Nanobody substitutions against a Halorussus DUF7344 domain-containing protein

Target sequence: MSNGSDRTERELRALASRERRAVLEHFVATETAVADIEVLCCKVASARADGGGESPSTDPARVELHHVHLPTLADCDLVEYDSRSGTVRYKADEAVEELLAALATFEAER

Starting nanobody sequence: QVQLVETGGGLVQPGGSLRLSCTASGFTGSIGLFTWYRQAPGKQRELVAVIITGLDLTNYTDSVRGRFTISRDNTKNMVYLQMNSLKPEDTAVYYCNVNLTSSWGQGTQVTVSS

Co-folded model of the target and the binder:
């Protein structure tokens, strides 16, 4: 069993979530390596609301970001959370960015 | 190592249908990103449809939405592209790919002409 195959499967599972894609897309679109966790909470809240027109709620998004999304992305070595500064560092990965680009069509379709 | 073979292309009239098949020999993952691309003469290869197998997630480029359906037969390790309401602008060589590998099959020609 190849470690490369297991890594790709784990990455696809991580990227299957609209919320996690929104977090990574923020870093790619702004070309930044570091973001305040509150900015990412807003991205998650917007992705959860699915563009439904009402203001996104950050309370559920914050819970999901801290307990689901950041751990999942960190497990793939894509982010690191610094609790002292309240910031998240994106660890750029060319293969993951290619996967992210291919999956971007999901945002248009639902 | 994965080998990709596309089949099912042909010549059809506008409004017709074709079903393309993609065989990914050597693919063993329980989850995979399968994509269909197409390349028309003088144009760059463009994304048509994607499926993440095992998670039931599919999507399509705008020009084929509502006309094409991507699916997988888990028992045969095959991915399909059902193409309905075909138009002349769908004429291209169609390629499939798994997990964005650099290895490509020879593709299958689809020609829509009256």
């Amino acid at each position: 069993m190849s470690n490369g195959s297991d890594r790709t499967e784990r990455e696809l599972r991580a990227l299957a979530s609209r919320e996690r894609r929104a977090v990574l897309e923020h870093f790619v679109a702004t070309e930044t390596a570091v973001a305040d966790i509150e900015v990412l909470c807003c991205k998650v809240a917007s992705a959860r609301a699915d563009g439904g027109g009402e203001s996104p709620s950050t309370d559920p998004a914050r819970v999901e970001l801290h307990h689901v999304h950041l751990p999942t992305l960190a497990d793939c070595d894509l982010v690191e959370y610094d609790s002292r500064s309240g910031t998240v560092r994106y660890k750029a990965d060319e293969a993951v960015e290619e996967l992210l680009a291919a999956l971007a069509t999901f945002e248009a379709e639902r | 190592q994965v080998q990709l073979v596309e089949t099912g292309g042909g010549l059809v009239q506008p409004g017709g249908s074709l079903r393309l098949s993609c065989t990914a020999s050597g693919f063993t993952g329980s989850i995979g990103l399968f994509t269909w691309y197409r390349q028309a003469p003088g144009k760059q290869r463009e994304l048509v449809a994607v499926i993440i197998t095992g998670l039931d997630l599919t999507n399509y480029t705008d020009s084929v939405r509502g006309r094409f359906t991507i699916s997988r037969d888990n028992t045969k390790n095959m991915v399909y592209l059902q193409m309905n309401s075909l138009k002349p602008e769908d004429t291209a060589v169609y390629y499939c790919n798994v997990n964005l590998t650099s290895s490509w099959g020879q593709g299958t020609q689809v020609t829509v002409s009256s």

The site was mostly helical, comprising the target's T8, E9, L12, R13, A16 and R21 near the N-terminus and E98, L99, A102, L103 and T105 near the C-terminus, along with the loop residue F106. All structures and changes in binding came from computation, not experiment. Residues are numbered sequentially along each chain, without an antibody scheme. Every substitution was made in the nanobody, on the best design so far, called the incumbent. The starting design could not be placed reliably on the target.

Design 1. L100H, in CDR3, weakened predicted binding. Neither version settled into a trustworthy pose, so contacts could not explain the difference. The starting design remained the incumbent.

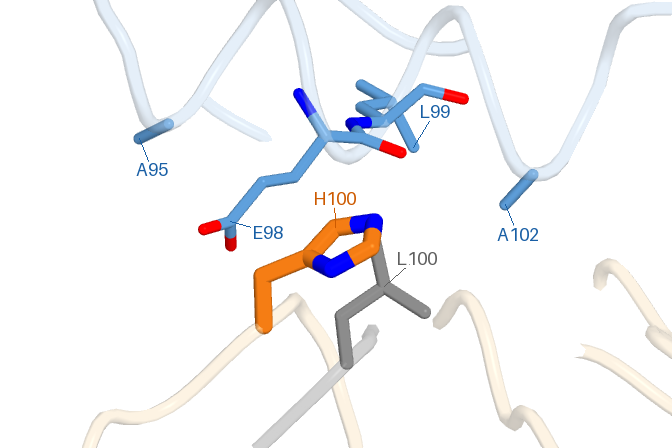
L100H near target A95, E98, L99 and A102, with the old side chain gray, the new one orange and target residues blue. The close-ups each come from a single predicted structure, whose polar contacts are dashed; the description keeps to bonds found in a majority of the models.

Design 2. With V50Y, in CDR2, predicted binding was far stronger. The nanobody now had a defined pose, with Y50 lying against the target's L103 and F106. The large aromatic ring probably covered this hydrophobic patch in a way the short valine could not. This became the incumbent.

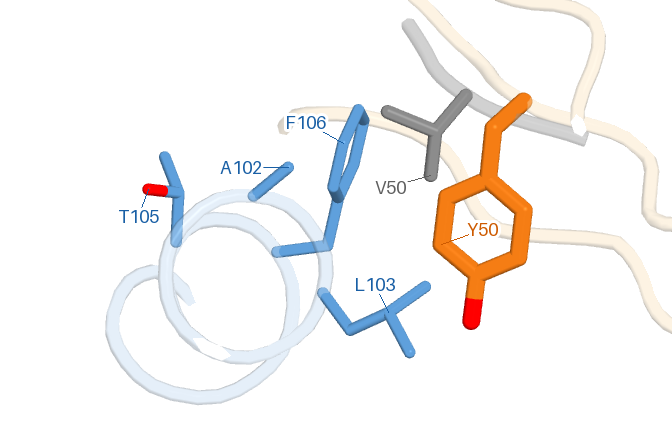
V50Y with target A102, L103, T105 and F106.

Design 3. Y50L gave weaker predicted binding. Leucine still met the target's L103 and F106, so the partners were unchanged. Hydrophobicity alone apparently fell short of what tyrosine's broad ring or hydroxyl offered, and Y50 stayed.

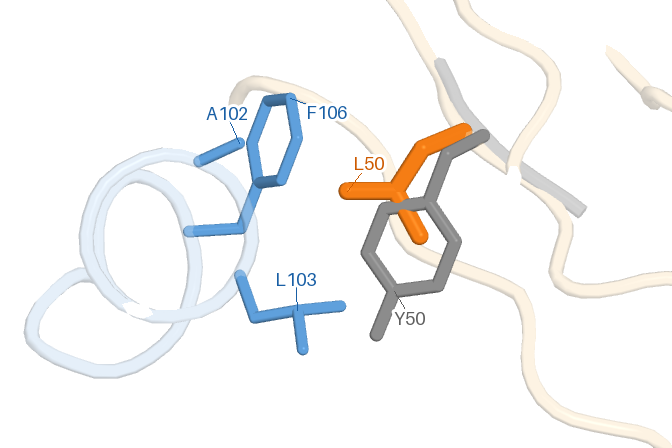
Y50L with target A102, L103 and F106.

Design 4. I31L, in CDR1, made predicted binding far weaker. Isoleucine had rested against the target's E9, L12 and R13, whereas leucine kept E9 and R13 but lost L12. The two are isomers, so the position of the branch probably decided the fit. I31 was retained.

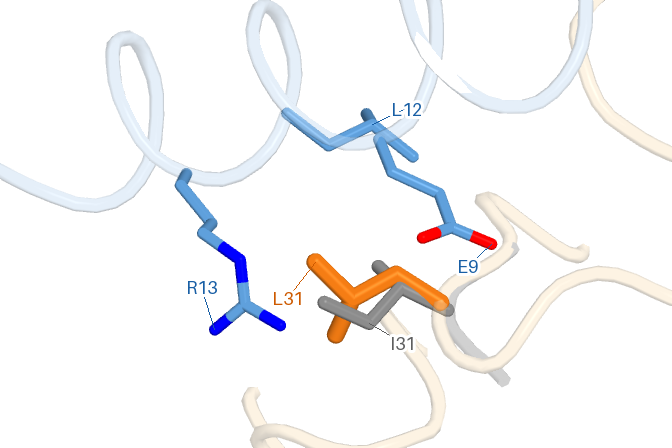
I31L with target E9, L12 and R13.

Design 5. S30D, in CDR1, left predicted binding about the same. The backbone hydrogen bond to the target's E9 survived, but serine's side-chain bond gave way to a negative charge beside that glutamate. This looked unfavorable yet cost little, perhaps because the backbone bond mattered more. The incumbent stood.

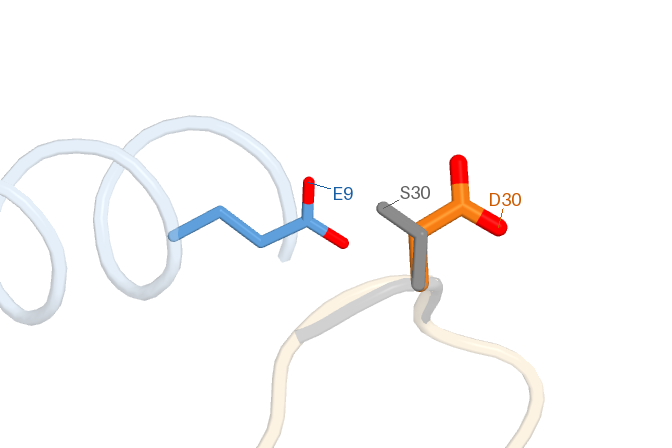
S30D with target E9.

Design 6. Predicted binding weakened with L100Q. Glutamine lay against the target's E98 and L99, as leucine had, but its polar amide was probably a poorer match for L99 and the hydrocarbon stem of E98. The earlier result with histidine fitted that reading. Leucine stayed.

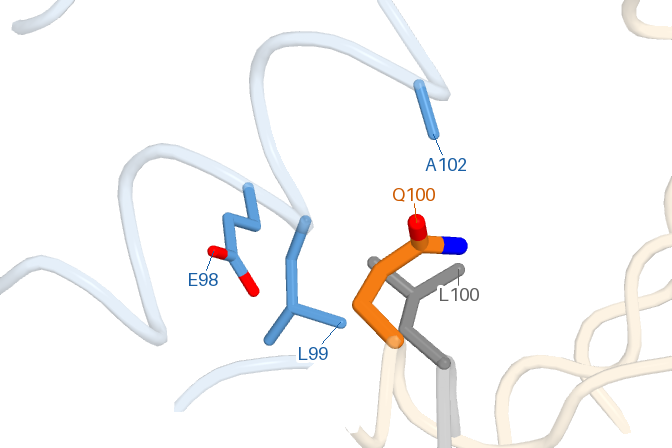
L100Q with target E98, L99 and A102.

Design 7. S30D+I52V+L100I strengthened predicted binding. D30 kept the backbone bond to the target's E9, again with like charges close together. In CDR2, I52 had packed against target L12, while V52 only grazed L103. I100 made light contact with target E98, L99 and A102, where leucine had pressed on the first two. Meanwhile, the nanobody's Y50 gained a hydrogen bond to the backbone of L103, suggesting that looser packing let it settle better. No single substitution could be credited, and all three entered the new incumbent.

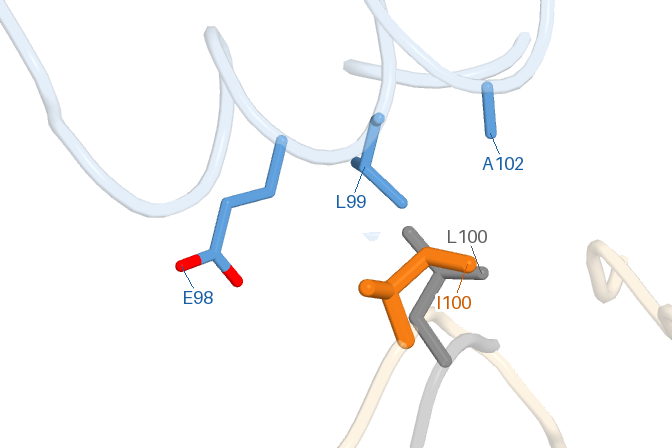
L100I with target E98, L99 and A102.

Design 8. G29T+G32V+L33F, all in CDR1, gave far weaker predicted binding. The pose changed, and position 29 lost its light touch on the target's E9. Position 32 went from brushing L12 to packing on L103, and F33 reached target L15 and A16 as well as leucine's partner L12. The added bulk or the loss of flexible glycines may have displaced the loop. None of the three was kept.

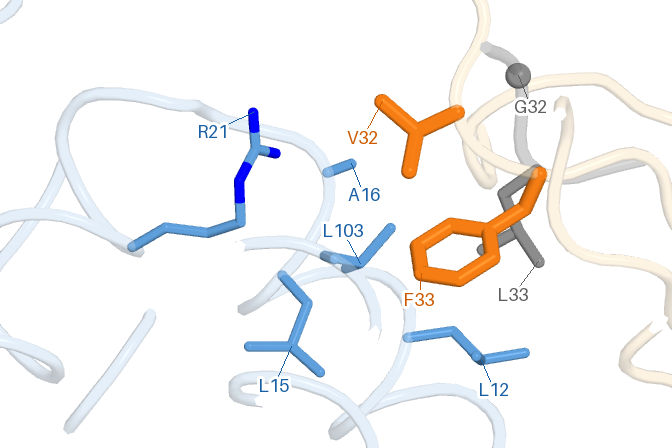
L33F and G32V with target L12, L15, A16, R21 and L103, the old binder overlaid on the new pose.

Design 9. T58I, in CDR2, made no appreciable difference to predicted binding. Neither side chain touched the target consistently, so the extra hydrophobic surface had no evident partner. The nanobody's V52 came to pack on target L12, without clear benefit, and the incumbent was unchanged.

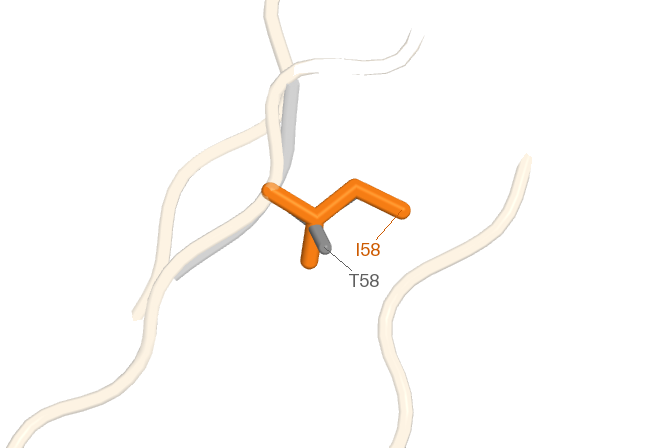
T58I, with no target residue close enough to be drawn.

Design 10. L55N, in CDR2, weakened predicted binding. Leucine had skimmed the target's L12, R13 and A16. Asparagine instead hydrogen-bonded to E98, on the other side of the site, in a different pose. Even light nonpolar contact may have helped hold the original orientation, so that the new bond was no compensation. L55 stayed.

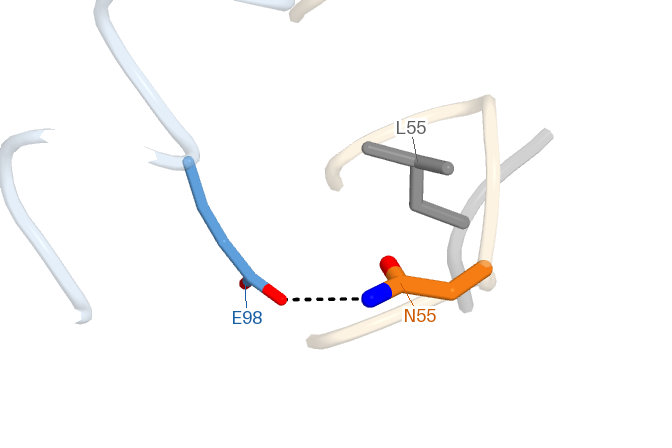
L55N with target E98, the old binder overlaid on the new pose.

Design 11. Reverting with I100L left predicted binding essentially level. Leucine sat more snugly on the target's E98, L99 and A102, and the nanobody's V52 packed on L12. With S30D also neutral on its own, this pointed toward I52V as a source of the gain in design 7, although it was never tested alone. The incumbent kept I100.

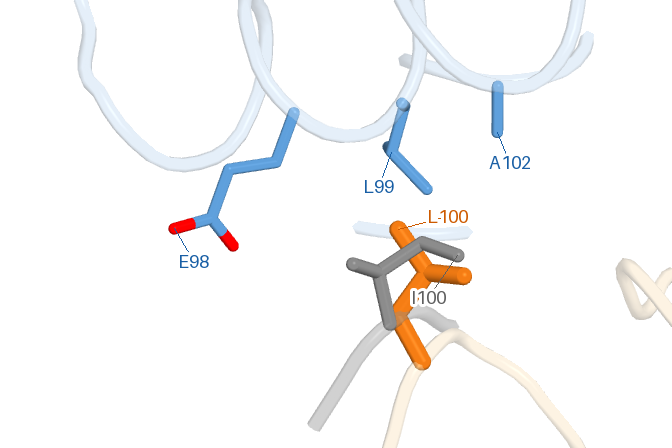
I100L with target E98, L99 and A102.

Design 12. For Y50V+L55T+N59W, all in CDR2, predicted binding was far weaker. No reliable pose remained. Y50 had packed and hydrogen-bonded at the target's L103, Y50 and N59 had both met F106, and L55 had brushed L12, R13 and A16. Design 2 made the missing tyrosine a likely cause, but the other substitutions could have contributed. All were discarded.

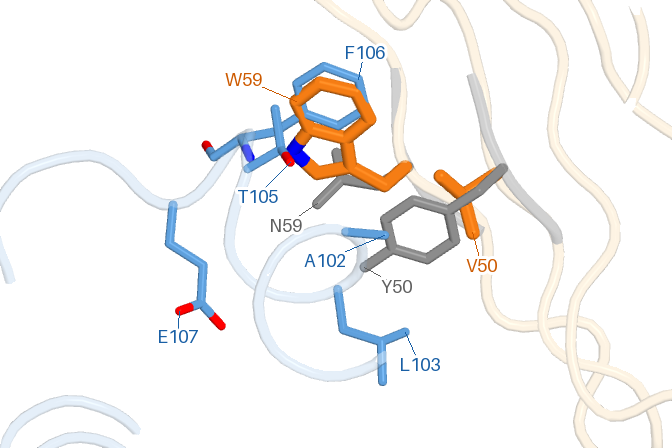
Y50V and N59W with target A102, L103, T105, F106 and E107, the variant overlaid on the earlier design's pose.

Design 13. S102K, in CDR3, produced stronger predicted binding. Serine had made no lasting contact, whereas the long, positively charged lysine formed a salt bridge with the target's E98. The nanobody's L33 also gained packing on target L99, and I100 on E98, suggesting that the charge pair drew this edge closer. This design became the incumbent.

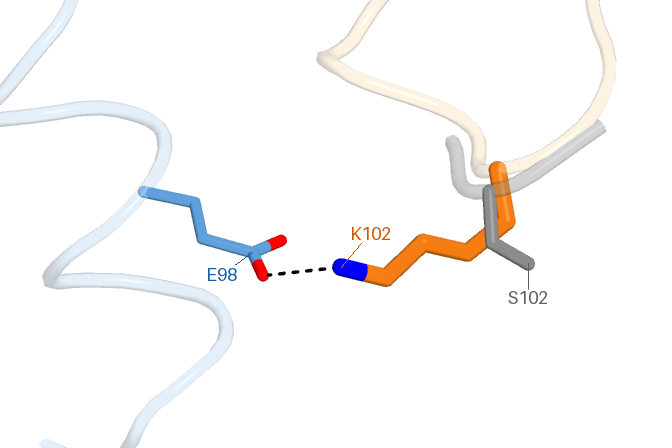
S102K with target E98.

Design 14. L33Q+V52A+N99K made predicted binding far weaker. The nanobody could no longer be positioned with confidence. Its L33 had bridged the target's L12, L99 and L103, V52 had lightly touched L12 and L103, and N99, in CDR3, had rested on T8. A polar amide among those leucines was a plausible culprit, though the three effects were not separated. The incumbent held.

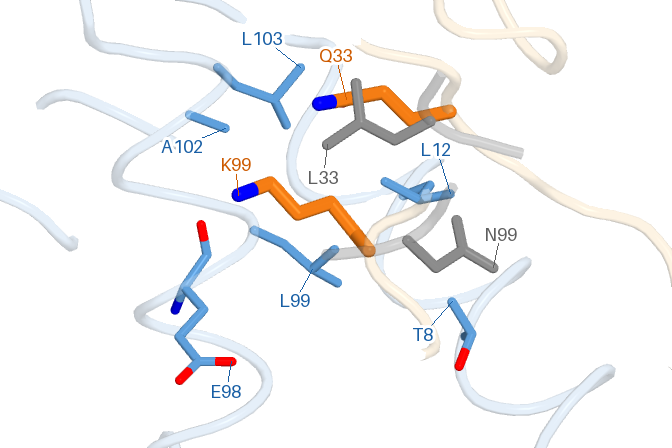
L33Q and N99K with target T8, L12, E98, L99, A102 and L103, the variant overlaid on the earlier design's pose.

Design 15. Predicted binding hardly moved with I100V. The shorter valine kept the target's E98 and L99 but lost A102, so that last contact seemed dispensable. I100 remained in place.

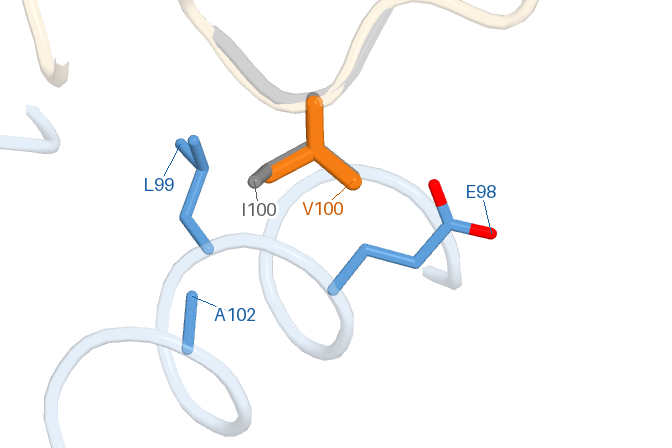
I100V with target E98, L99 and A102.

Design 16. L55K led to far weaker predicted binding. Leucine had packed against the target's R13, while the lysine version had no dependable pose. Like asparagine, lysine probably spoiled a nonpolar contact, and its charge may also have been repelled by the arginine. It was not adopted.

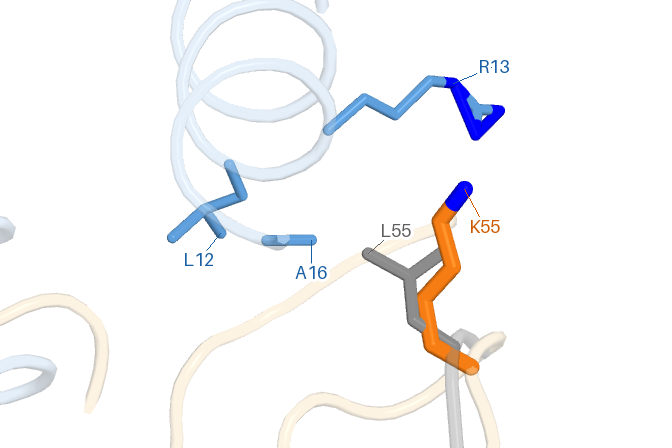
L55K with target L12, R13 and A16, the variant overlaid on the earlier design's pose.

The best overall was design 13, carrying S30D+V50Y+I52V+L100I+S102K. It had a confidently modelled interface and far stronger predicted binding than the start.

Final sequence: QVQLVETGGGLVQPGGSLRLSCTASGFTGDIGLFTWYRQAPGKQRELVAYIVTGLDLTNYTDSVRGRFTISRDNTKNMVYLQMNSLKPEDTAVYYCNVNITKSWGQGTQVTVSS

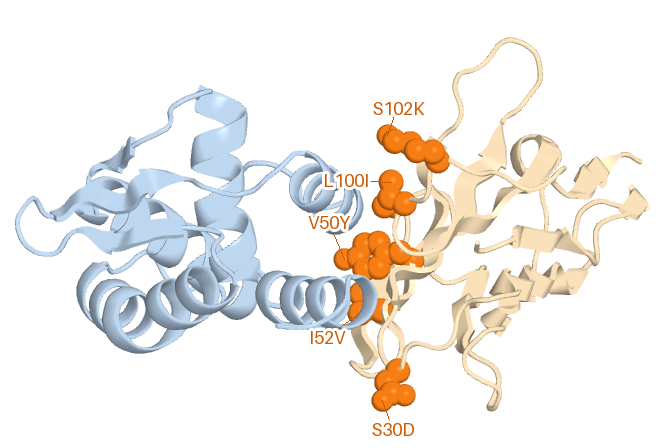
The whole final complex, with the target pale blue, the nanobody pale orange and side chains that differ from the start as orange spheres.

The predictions favored a binder that covered the target's hydrophobic surface and paired a charge at its edge. The target's L103 and F106 were best served by tyrosine at nanobody position 50, with framework L47 and T61 and CDR2 N59 also meeting F106. On the N-terminal side, I31 fitted against target E9, L12 and R13, the backbone of positions 30 and 31 bonded to E9, and the nanobody's L55 and L57 covered R13 and A16. Its L33 spanned the target's central leucines. Beside target E98 and L99, position 100 accepted leucine, isoleucine or valine, while lysine at 102 supplied the salt bridge.

The predictions disfavored smaller aliphatic residues at nanobody position 50, leucine at 31, and polar or charged replacements at 55 and 100. Combinations that enlarged CDR1 or made position 33 polar also fared badly. New contacts were no advantage in the designs where the pose shifted.